A surface that mixes oily side chains with positive charges poses a double problem for a binder, which must cover the nonpolar groups without stranding the charged ones away from water. The TfoX N-terminal domain-containing protein from bacteria presents such a surface, with methionines and phenylalanines lying among lysines and an arginine on its strands and loops.

The target sequence is: MAYDEELAMRIKTNLKPLSQDITEKKMFGGLSYLYKGKMSIGIIKDELAVRVVSKKFNEVLKQPNVKPMMFTGKPMKNFVYVEPNGFETEEQLTYWVNLGLEHAKEKLKNR

The starting design, a helical minibinder of 74 residues, is: DLEVDEPGYSPTLRRLIREAIVAYRNRDIAAMRRIRAQAAEHIHSIPEDEQDQAQFALGVFYRKLGELIRELEQ

Computed backbone of the complex, before any changes:
């Protein structure tokens, strides 16, 4: 079970201006991107896993192609899955990347 | 199929991975389901601020176990 390597390259290109602050970590066939050590966005197969700040979380869940991250019928807060139709364009991908970065930056302020 | 132990995994996650490898090798679906339930329980007990990456790792592990269980049921 491998993550979509083309999607990984799209994210890497999108994050290029911040490359000195980004660390990639692989796990169980998924890939995550850490901004200064805080998770922002990741890939599981062909989907994005995106951290979303609490104040935006409920509105983001209402968007098309967005699913809650569910564990035994219980959603994890501040985490969503995004299906491929939700990031077909680079503008759409940038939207998700920026949401993940916003969450990571918020966690850095509250350290 | 299950990945090698990585630095930064919680002690609980490492134990669950080791148990899942054995259960899968033995085709023990009931044990796989119990391990998956334990992963779900653990993920809700992790302080988000301190183990952000651990939550993602557990989430991917939980999803992987579901796939393996479906595979064994075929």

All structures here are computed, as is the direction of every change in binding, and none has been checked by measurement. Each round makes one or two swaps in the best design so far. Swapped residues always belong to the binder.

Round 1 pairs E48→W with E67→Y. The loop residue E48 makes a backbone hydrogen bond to target K107, and E67 in helix 3 forms a salt bridge with target K45. The pair is predicted to be neutral for binding and is not kept. The tryptophan rests on target K77 and N78 and the tyrosine on target M1, so new packing may roughly repay the lost polar contacts.

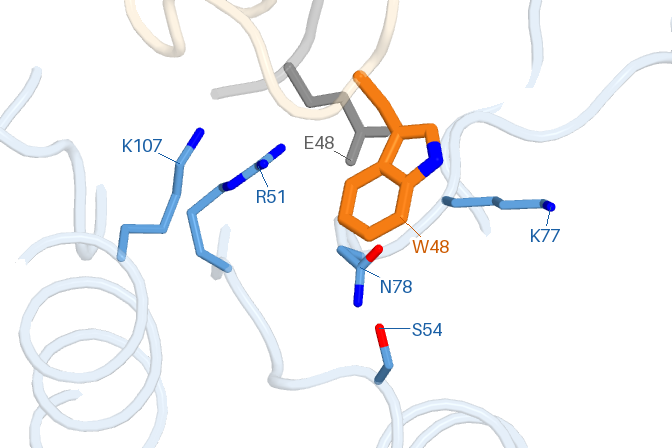
E48→W is shown near target R51, K77, N78 and K107, with the old side chain gray, the new one orange and the target's residues blue. These views use one predicted model apiece and draw its polar contacts as dashes; the text goes by what most predictions agree on, which may be fewer bonds.

Round 2 combines H44→E and D52→M. H44 in helix 2 lies against target K74, while D52 in helix 3 bonds to the backbone of target M39 and forms a salt bridge with target R51. In the model these swaps impair binding, and they are dropped. The variant cannot be placed reliably on the target. Methionine cannot reproduce the aspartate's polar bonds, which is a plausible cause, though either swap could be responsible.

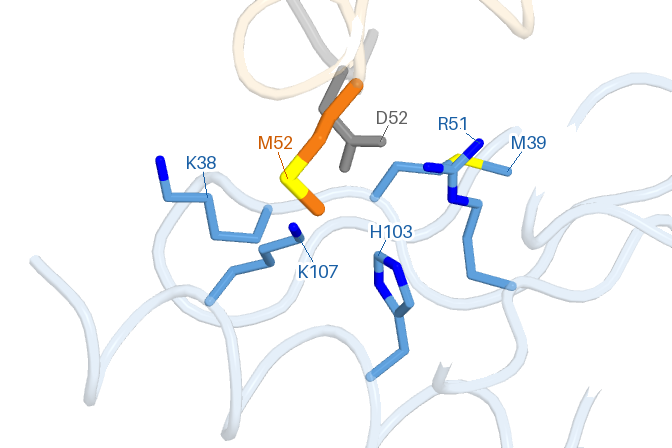
D52→M is shown with target K38, M39 and R51.

Round 3 makes Q53→M and R63→A in helix 3. Q53 touches target M27 and hydrogen-bonds to target S32, while R63 lies on target I44 and pairs with target E47. The modeled complex is about as stable as before, so the starting design stays. The methionine spreads over target M27, S32, L34 and M39, and the alanine has no lasting partner. A gain at one position may offset a loss at the other.

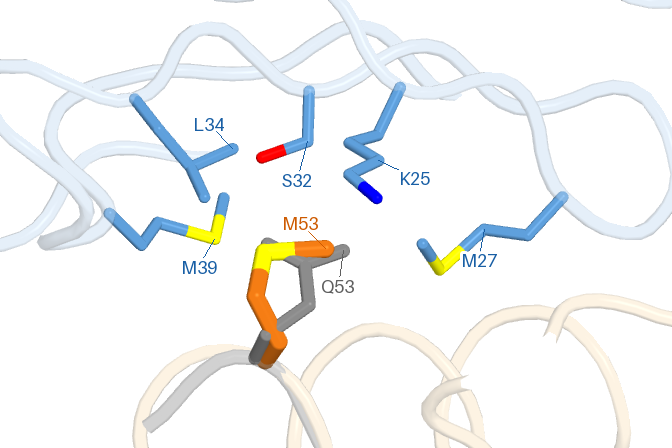
Q53→M is shown with target M27, S32, L34 and M39.

Round 4 enlarges two side chains in helix 3 through A57→L and V60→M. A57 grazes target M27 and F28, and V60 sits against target F28 and I44. The variant is little different from the best design so far in predicted binding and is set aside. Both new side chains reach target M27, but binder Q53 loses its bond to target S32, suggesting that the bulk redistributes contacts without tightening the fit.

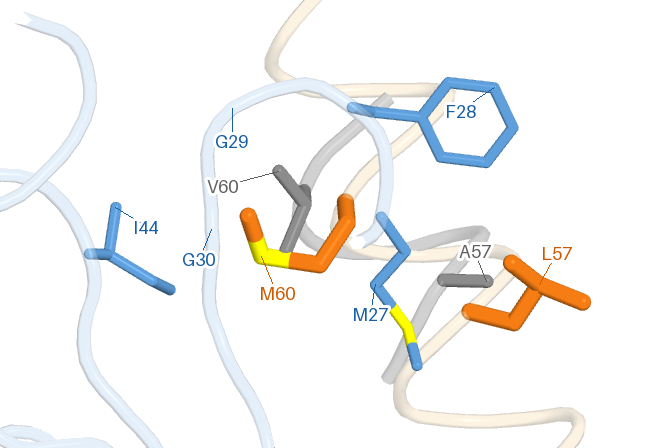
V60→M and A57→L are shown with target M27, F28 and I44.

Round 5 introduces D1→S and R63→L. D1 has no persistent contact, and R63 has its packing on target I44 and its salt bridge to target E47. Set against the starting design, the variant is computed to bind better, and both swaps are carried forward. The leucine nestles against target M1, I44 and F71, whereas the serine only brushes target F28. A nonpolar side chain probably suits this greasy patch better than arginine does, although the round does not separate the two swaps.

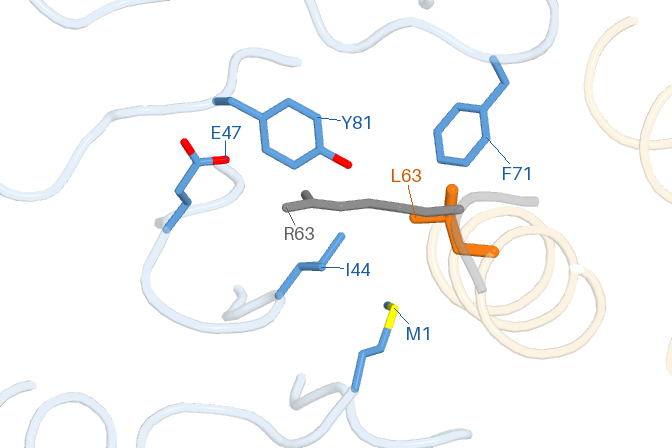
R63→L is shown with target M1, I44, E47 and F71.

Round 6 tries I17→V with F56→K. I17 in helix 1 touches target F28, and F56 in helix 3 sits among target M27, S32, M39, I44, A49, M69 and F79. The prediction here is much worse binding, and the pair is rejected. No dependable model of the complex emerges. Putting a charge where an aromatic ring fills a largely nonpolar pocket is likely to be costly, and the shorter residue at 17 may add to the cost.

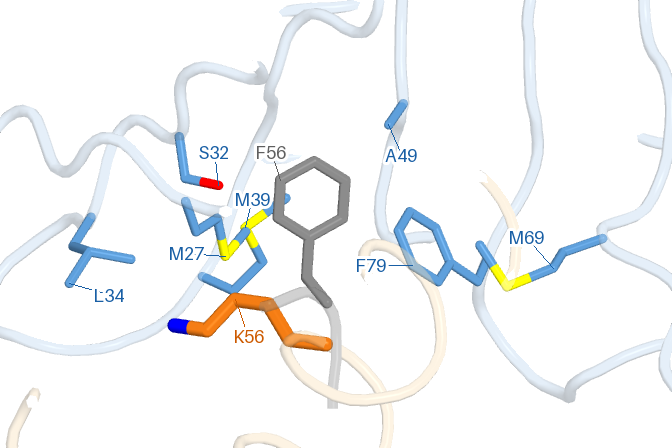
F56→K is shown with target M27, M39, A49, M69 and F79.

Round 7 combines F56→M with G59→R. F56 occupies the pocket just described, and G59, a helical turn away, lightly touches target F71. The pair is expected to be severely detrimental to binding and is discarded. The binder's placement is again uncertain. Methionine may fill the pocket less well than a flat ring, or arginine may find no room beside target F71.

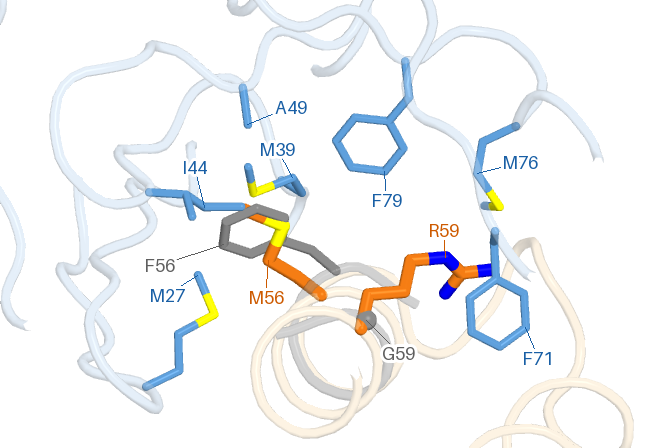
F56→M and G59→R are shown with target M39, I44, F71, M76 and F79.

Round 8 makes the single swap E48→Q, at a glutamate that now forms a salt bridge with target K77. Introducing it has no appreciable effect on predicted binding, and the glutamate stays. The glutamine only skims target K77, while binder Q55 gains a hydrogen bond to target R51. The salt bridge may be worth little, as is common where water competes for both charges.

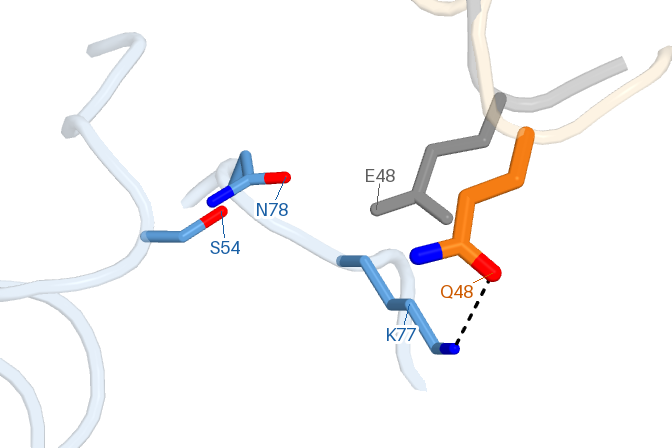
E48→Q is shown with target S54, K77 and N78.

Round 9 pairs Q51→E with F61→V. The binder's loop residue Q51 has a backbone hydrogen bond to target R51, and F61 in helix 3 leans on target F28. When the pair is modeled, the stability of the complex is essentially unaffected, and neither swap is kept. The glutamate makes no regular contact, and the valine still reaches target F28. Binder I17 and V60 lose that ring, but binder D5 and P7 engage target K25 and K26, which may compensate.

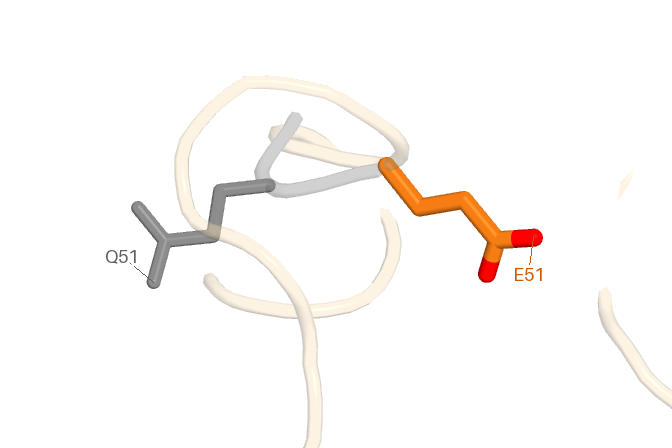
Q51→E is shown with the old binder laid onto the new pose and no target residue close enough to draw.

Round 10 makes P7→R in the binder's N-terminal loop, where the proline has no steady partner. This variant is a stronger predicted binder than the best design so far and replaces it. The arginine makes a backbone hydrogen bond to target K25. Binder D5 and Y9 also settle against that lysine, and binder V4 meets target M27. Since the new bond involves the backbone, the benefit may owe more to releasing proline's constraint on the loop than to adding a charge.

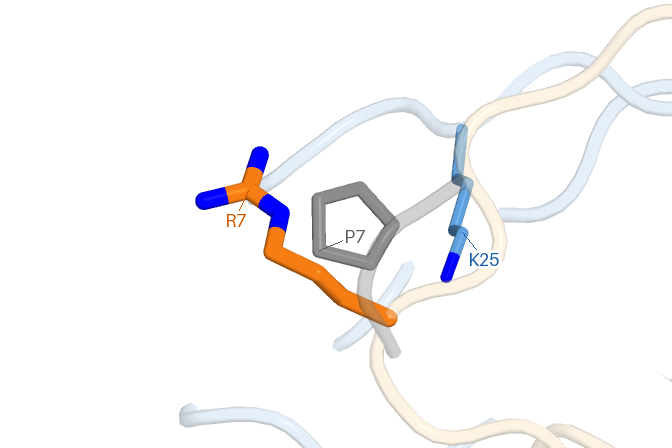
P7→R is shown with target K25.

Round 11 brings together E48→W and A57→L. In the current model E48 has a backbone hydrogen bond to target K107, and A57 just reaches target M27 and F28. Compared with the best design so far, computed binding is inferior, and the pair is dropped. The tryptophan lies on target K77 and N78 and the leucine on target M27, but binder V4 loses target M27, and binder D5 and Y9 no longer pack against target K25. Each swap appears earlier in a neutral pair, so the penalty may come from disturbing the newly settled loop.

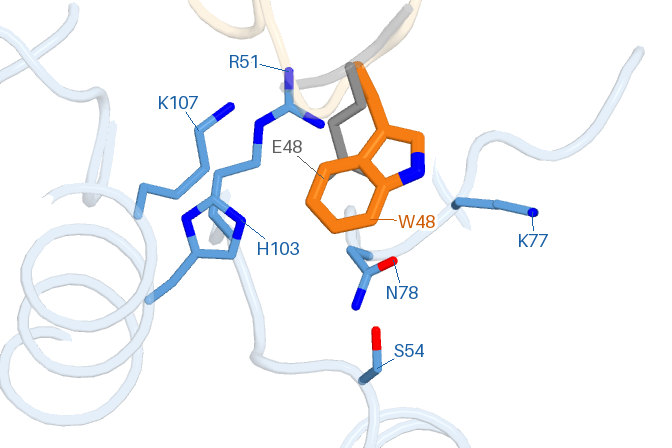
E48→W is shown with target K77, N78, H103 and K107.

Round 12 tests V4→Y, at a loop valine that rests on target M27 and F28. The modeled variant binds far worse, so the valine stays. The tyrosine touches only target F28. Binder E3 and D5 gain backbone bonds to the target, while binder H44 loses its bond to target F71 and binder L63 leaves target M1. The large ring may shift how the binder sits, though these changes hardly explain so large a loss.

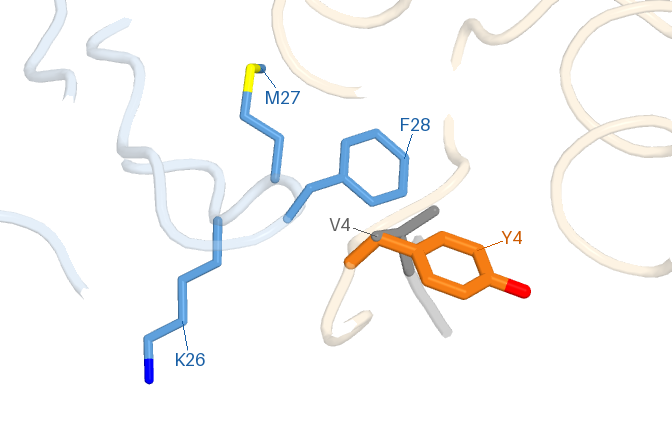
V4→Y is shown with target K26, M27 and F28.

Round 13 combines V4→E with Q53→V. V4 touches target M27 and F28, and Q53 now lies on target L34 and hydrogen-bonds to target K25 and the backbone of target G37. The pair is predicted to be neutral and is not adopted. The glutamate keeps both of the old valine's partners and bonds to the backbone of target F28, while the valine at 53 rests on target K25 and L34. Shape may thus matter more than polarity at position 4.

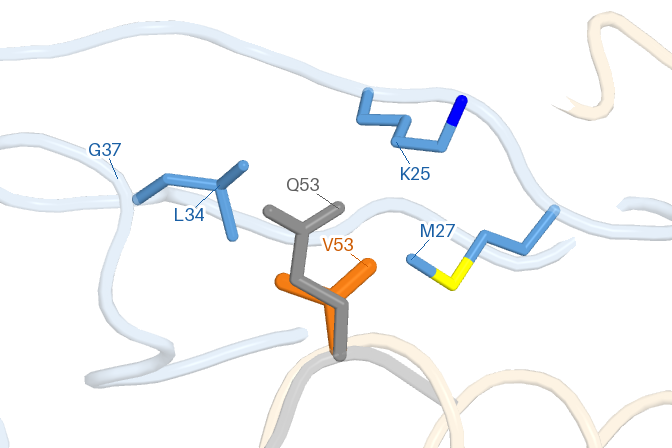
Q53→V is shown with target K25, M27, L34 and G37.

Round 14 makes E41→A in helix 2 and L58→A in helix 3, where neither old residue has a sustained contact with the target. Together the swaps improve predicted binding, and both are carried forward. The alanines do not engage the target either. Elsewhere, binder E48 gains a hydrogen bond to target N78, and binder F56 trades target M69 for F71, which binder I43 and H44 release. A subtle repositioning of the helices is possible, but the contacts do not explain the gain.

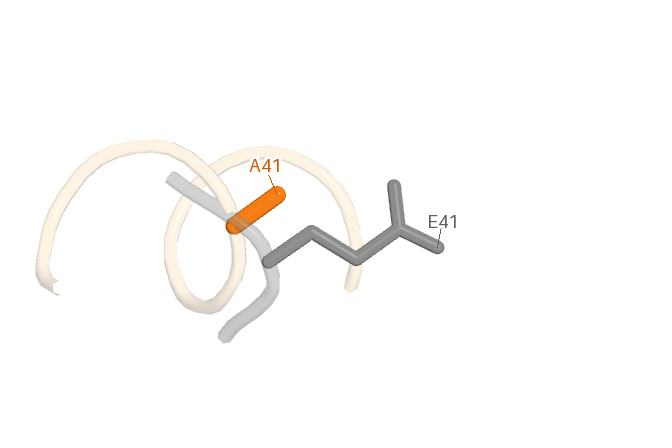
E41→A is shown with no target residue near enough to draw.

Round 15 joins V60→M and F61→V. V60 contacts target M27, F28 and I44, and F61 also meets target F28. The modeled complex is strongly destabilized, and the pair is rejected. Both positions keep their partners and the methionine adds target G29, yet binder V4, I17 and I43 lose target M27, F28 and M76, respectively. Each swap is tolerated in an earlier pairing on an earlier design, so changing both neighbors may distort the fit around target F28 more than this design can absorb.

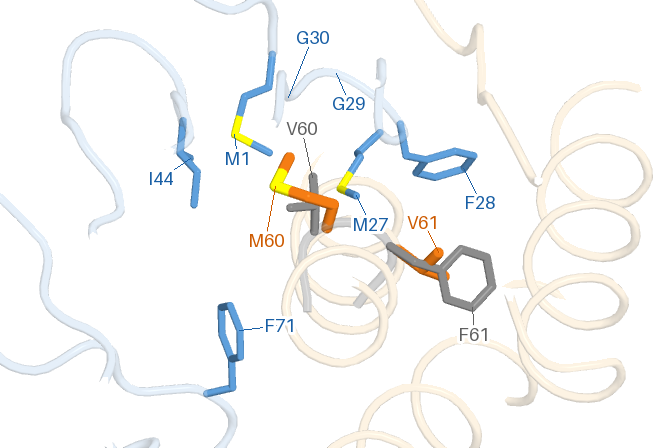
V60→M and F61→V are shown with target M27, F28, G29 and I44.

Round 16 pairs I17→Q with F56→K. I17 rests on target F28, and F56 fills its pocket, which now includes target F71. The variant is predicted to be a far weaker binder than the best design so far and is discarded. It has no trustworthy bound structure. Every variant lacking F56 behaves this way, which points to the ring, although that residue is never changed alone.

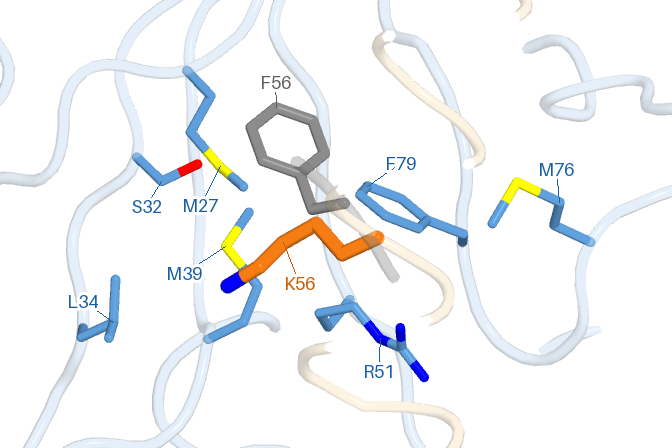
F56→K is shown with target M27, S32, M39 and F79.

Round 17 isolates I17→V, trimming one carbon from a side chain that touches target F28. Against the best design so far, its computed binding is inferior, so isoleucine remains. The valine still reaches the ring, but binder L2 loses it, and binder E48 parts from target N78. The longer side chain probably supports a snugger fit around target F28, and its loss may also contribute in round 6.

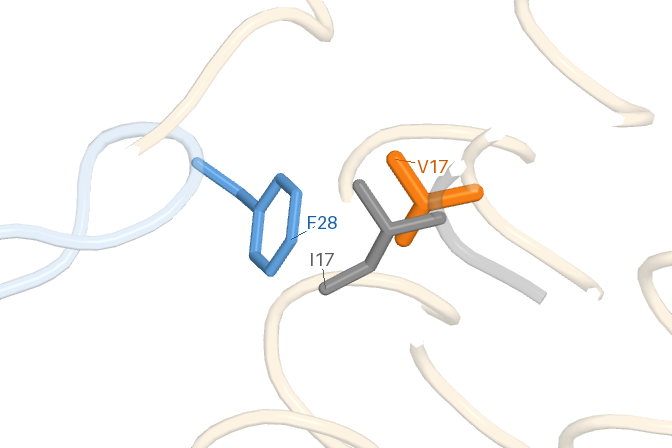
I17→V is shown with target F28.

Round 18 makes L63→K, where the leucine lies against target I44 and F71. The prediction is that this variant binds worse, and leucine is retained. The lysine only grazes target I44 and no longer meets target F71. Together with round 5, this suggests that the patch prefers a branched hydrocarbon to a long, positively charged side chain.

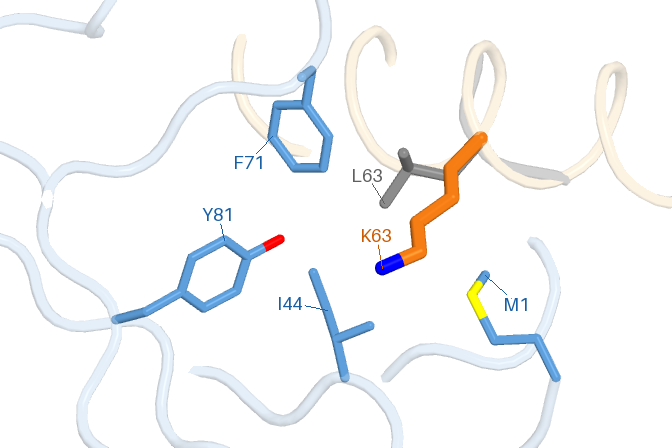
L63→K is shown with target M1, I44, F71 and Y81.

Round 19 combines L2→F and D5→R in the N-terminal loop. L2 touches target F28, and D5 makes a backbone hydrogen bond to target K25. The pair is expected to be detrimental to binding and is not kept. The phenylalanine stays on target F28, but the arginine finds no stable partner, binder V4 leaves target M27 and F28, and binder R7 loses its bond to target K25. Repulsion near the target's lysines or crowding by the new ring could be lifting the loop.

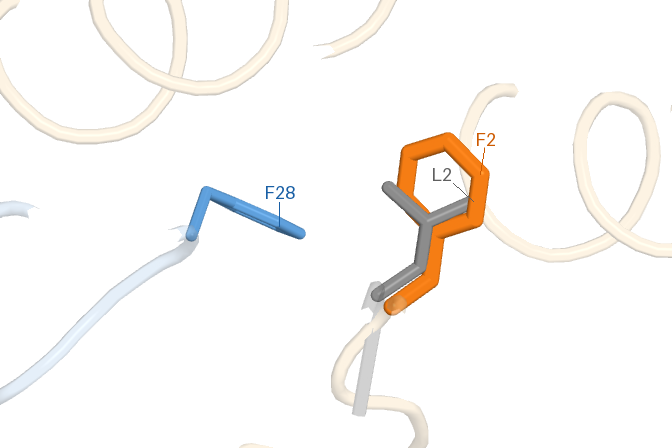
L2→F is shown with target F28.

The best design overall comes from round 14. It carries D1→S, P7→R, E41→A, L58→A and R63→L, and is predicted to bind far better than the start, with a confidently modeled interface.

Its sequence is: SLEVDERGYSPTLRRLIREAIVAYRNRDIAAMRRIRAQAAAHIHSIPEDEQDQAQFAAGVFYLKLGELIRELEQ

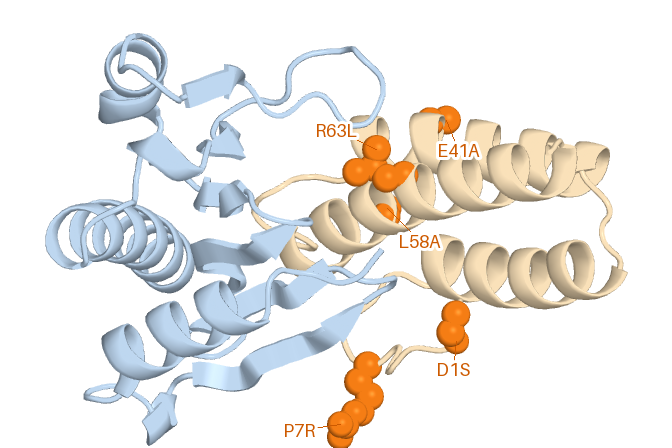
The whole final complex is shown with the target pale blue, the binder pale orange and the side chains that differ from the start as orange spheres.

For this target, the predictions favor a closely fitted nonpolar center carried by helix 3. That means phenylalanine at binder position 56, in the pocket lined by target M27, M39, I44, F71 and F79, and leucine at 63 against target I44 and F71. They also favor surrounding target F28 with binder L2, V4, I17, V60 and F61, and letting the N-terminal loop bond to target K25, with arginine in place of proline at 7. Alanines at binder positions 41 and 58 are favored as a pair, for reasons that remain unclear.

Around this center, binder D52 and Q55 supply hydrogen bonds to target R51, with D52 also holding the backbone of target M39, whereas binder positions 48, 51, 53 and 67 each accept some change. The predictions disfavor replacing F56, placing lysine at 63, shortening I17 and putting tyrosine at 4. They also disfavor the paired swaps tried at 44 and 52, at 48 and 57, at 60 and 61, and at 2 and 5. Added bulk deserves particular caution near target M27 and F28, where a side chain can gain a contact of its own while its neighbors lose theirs.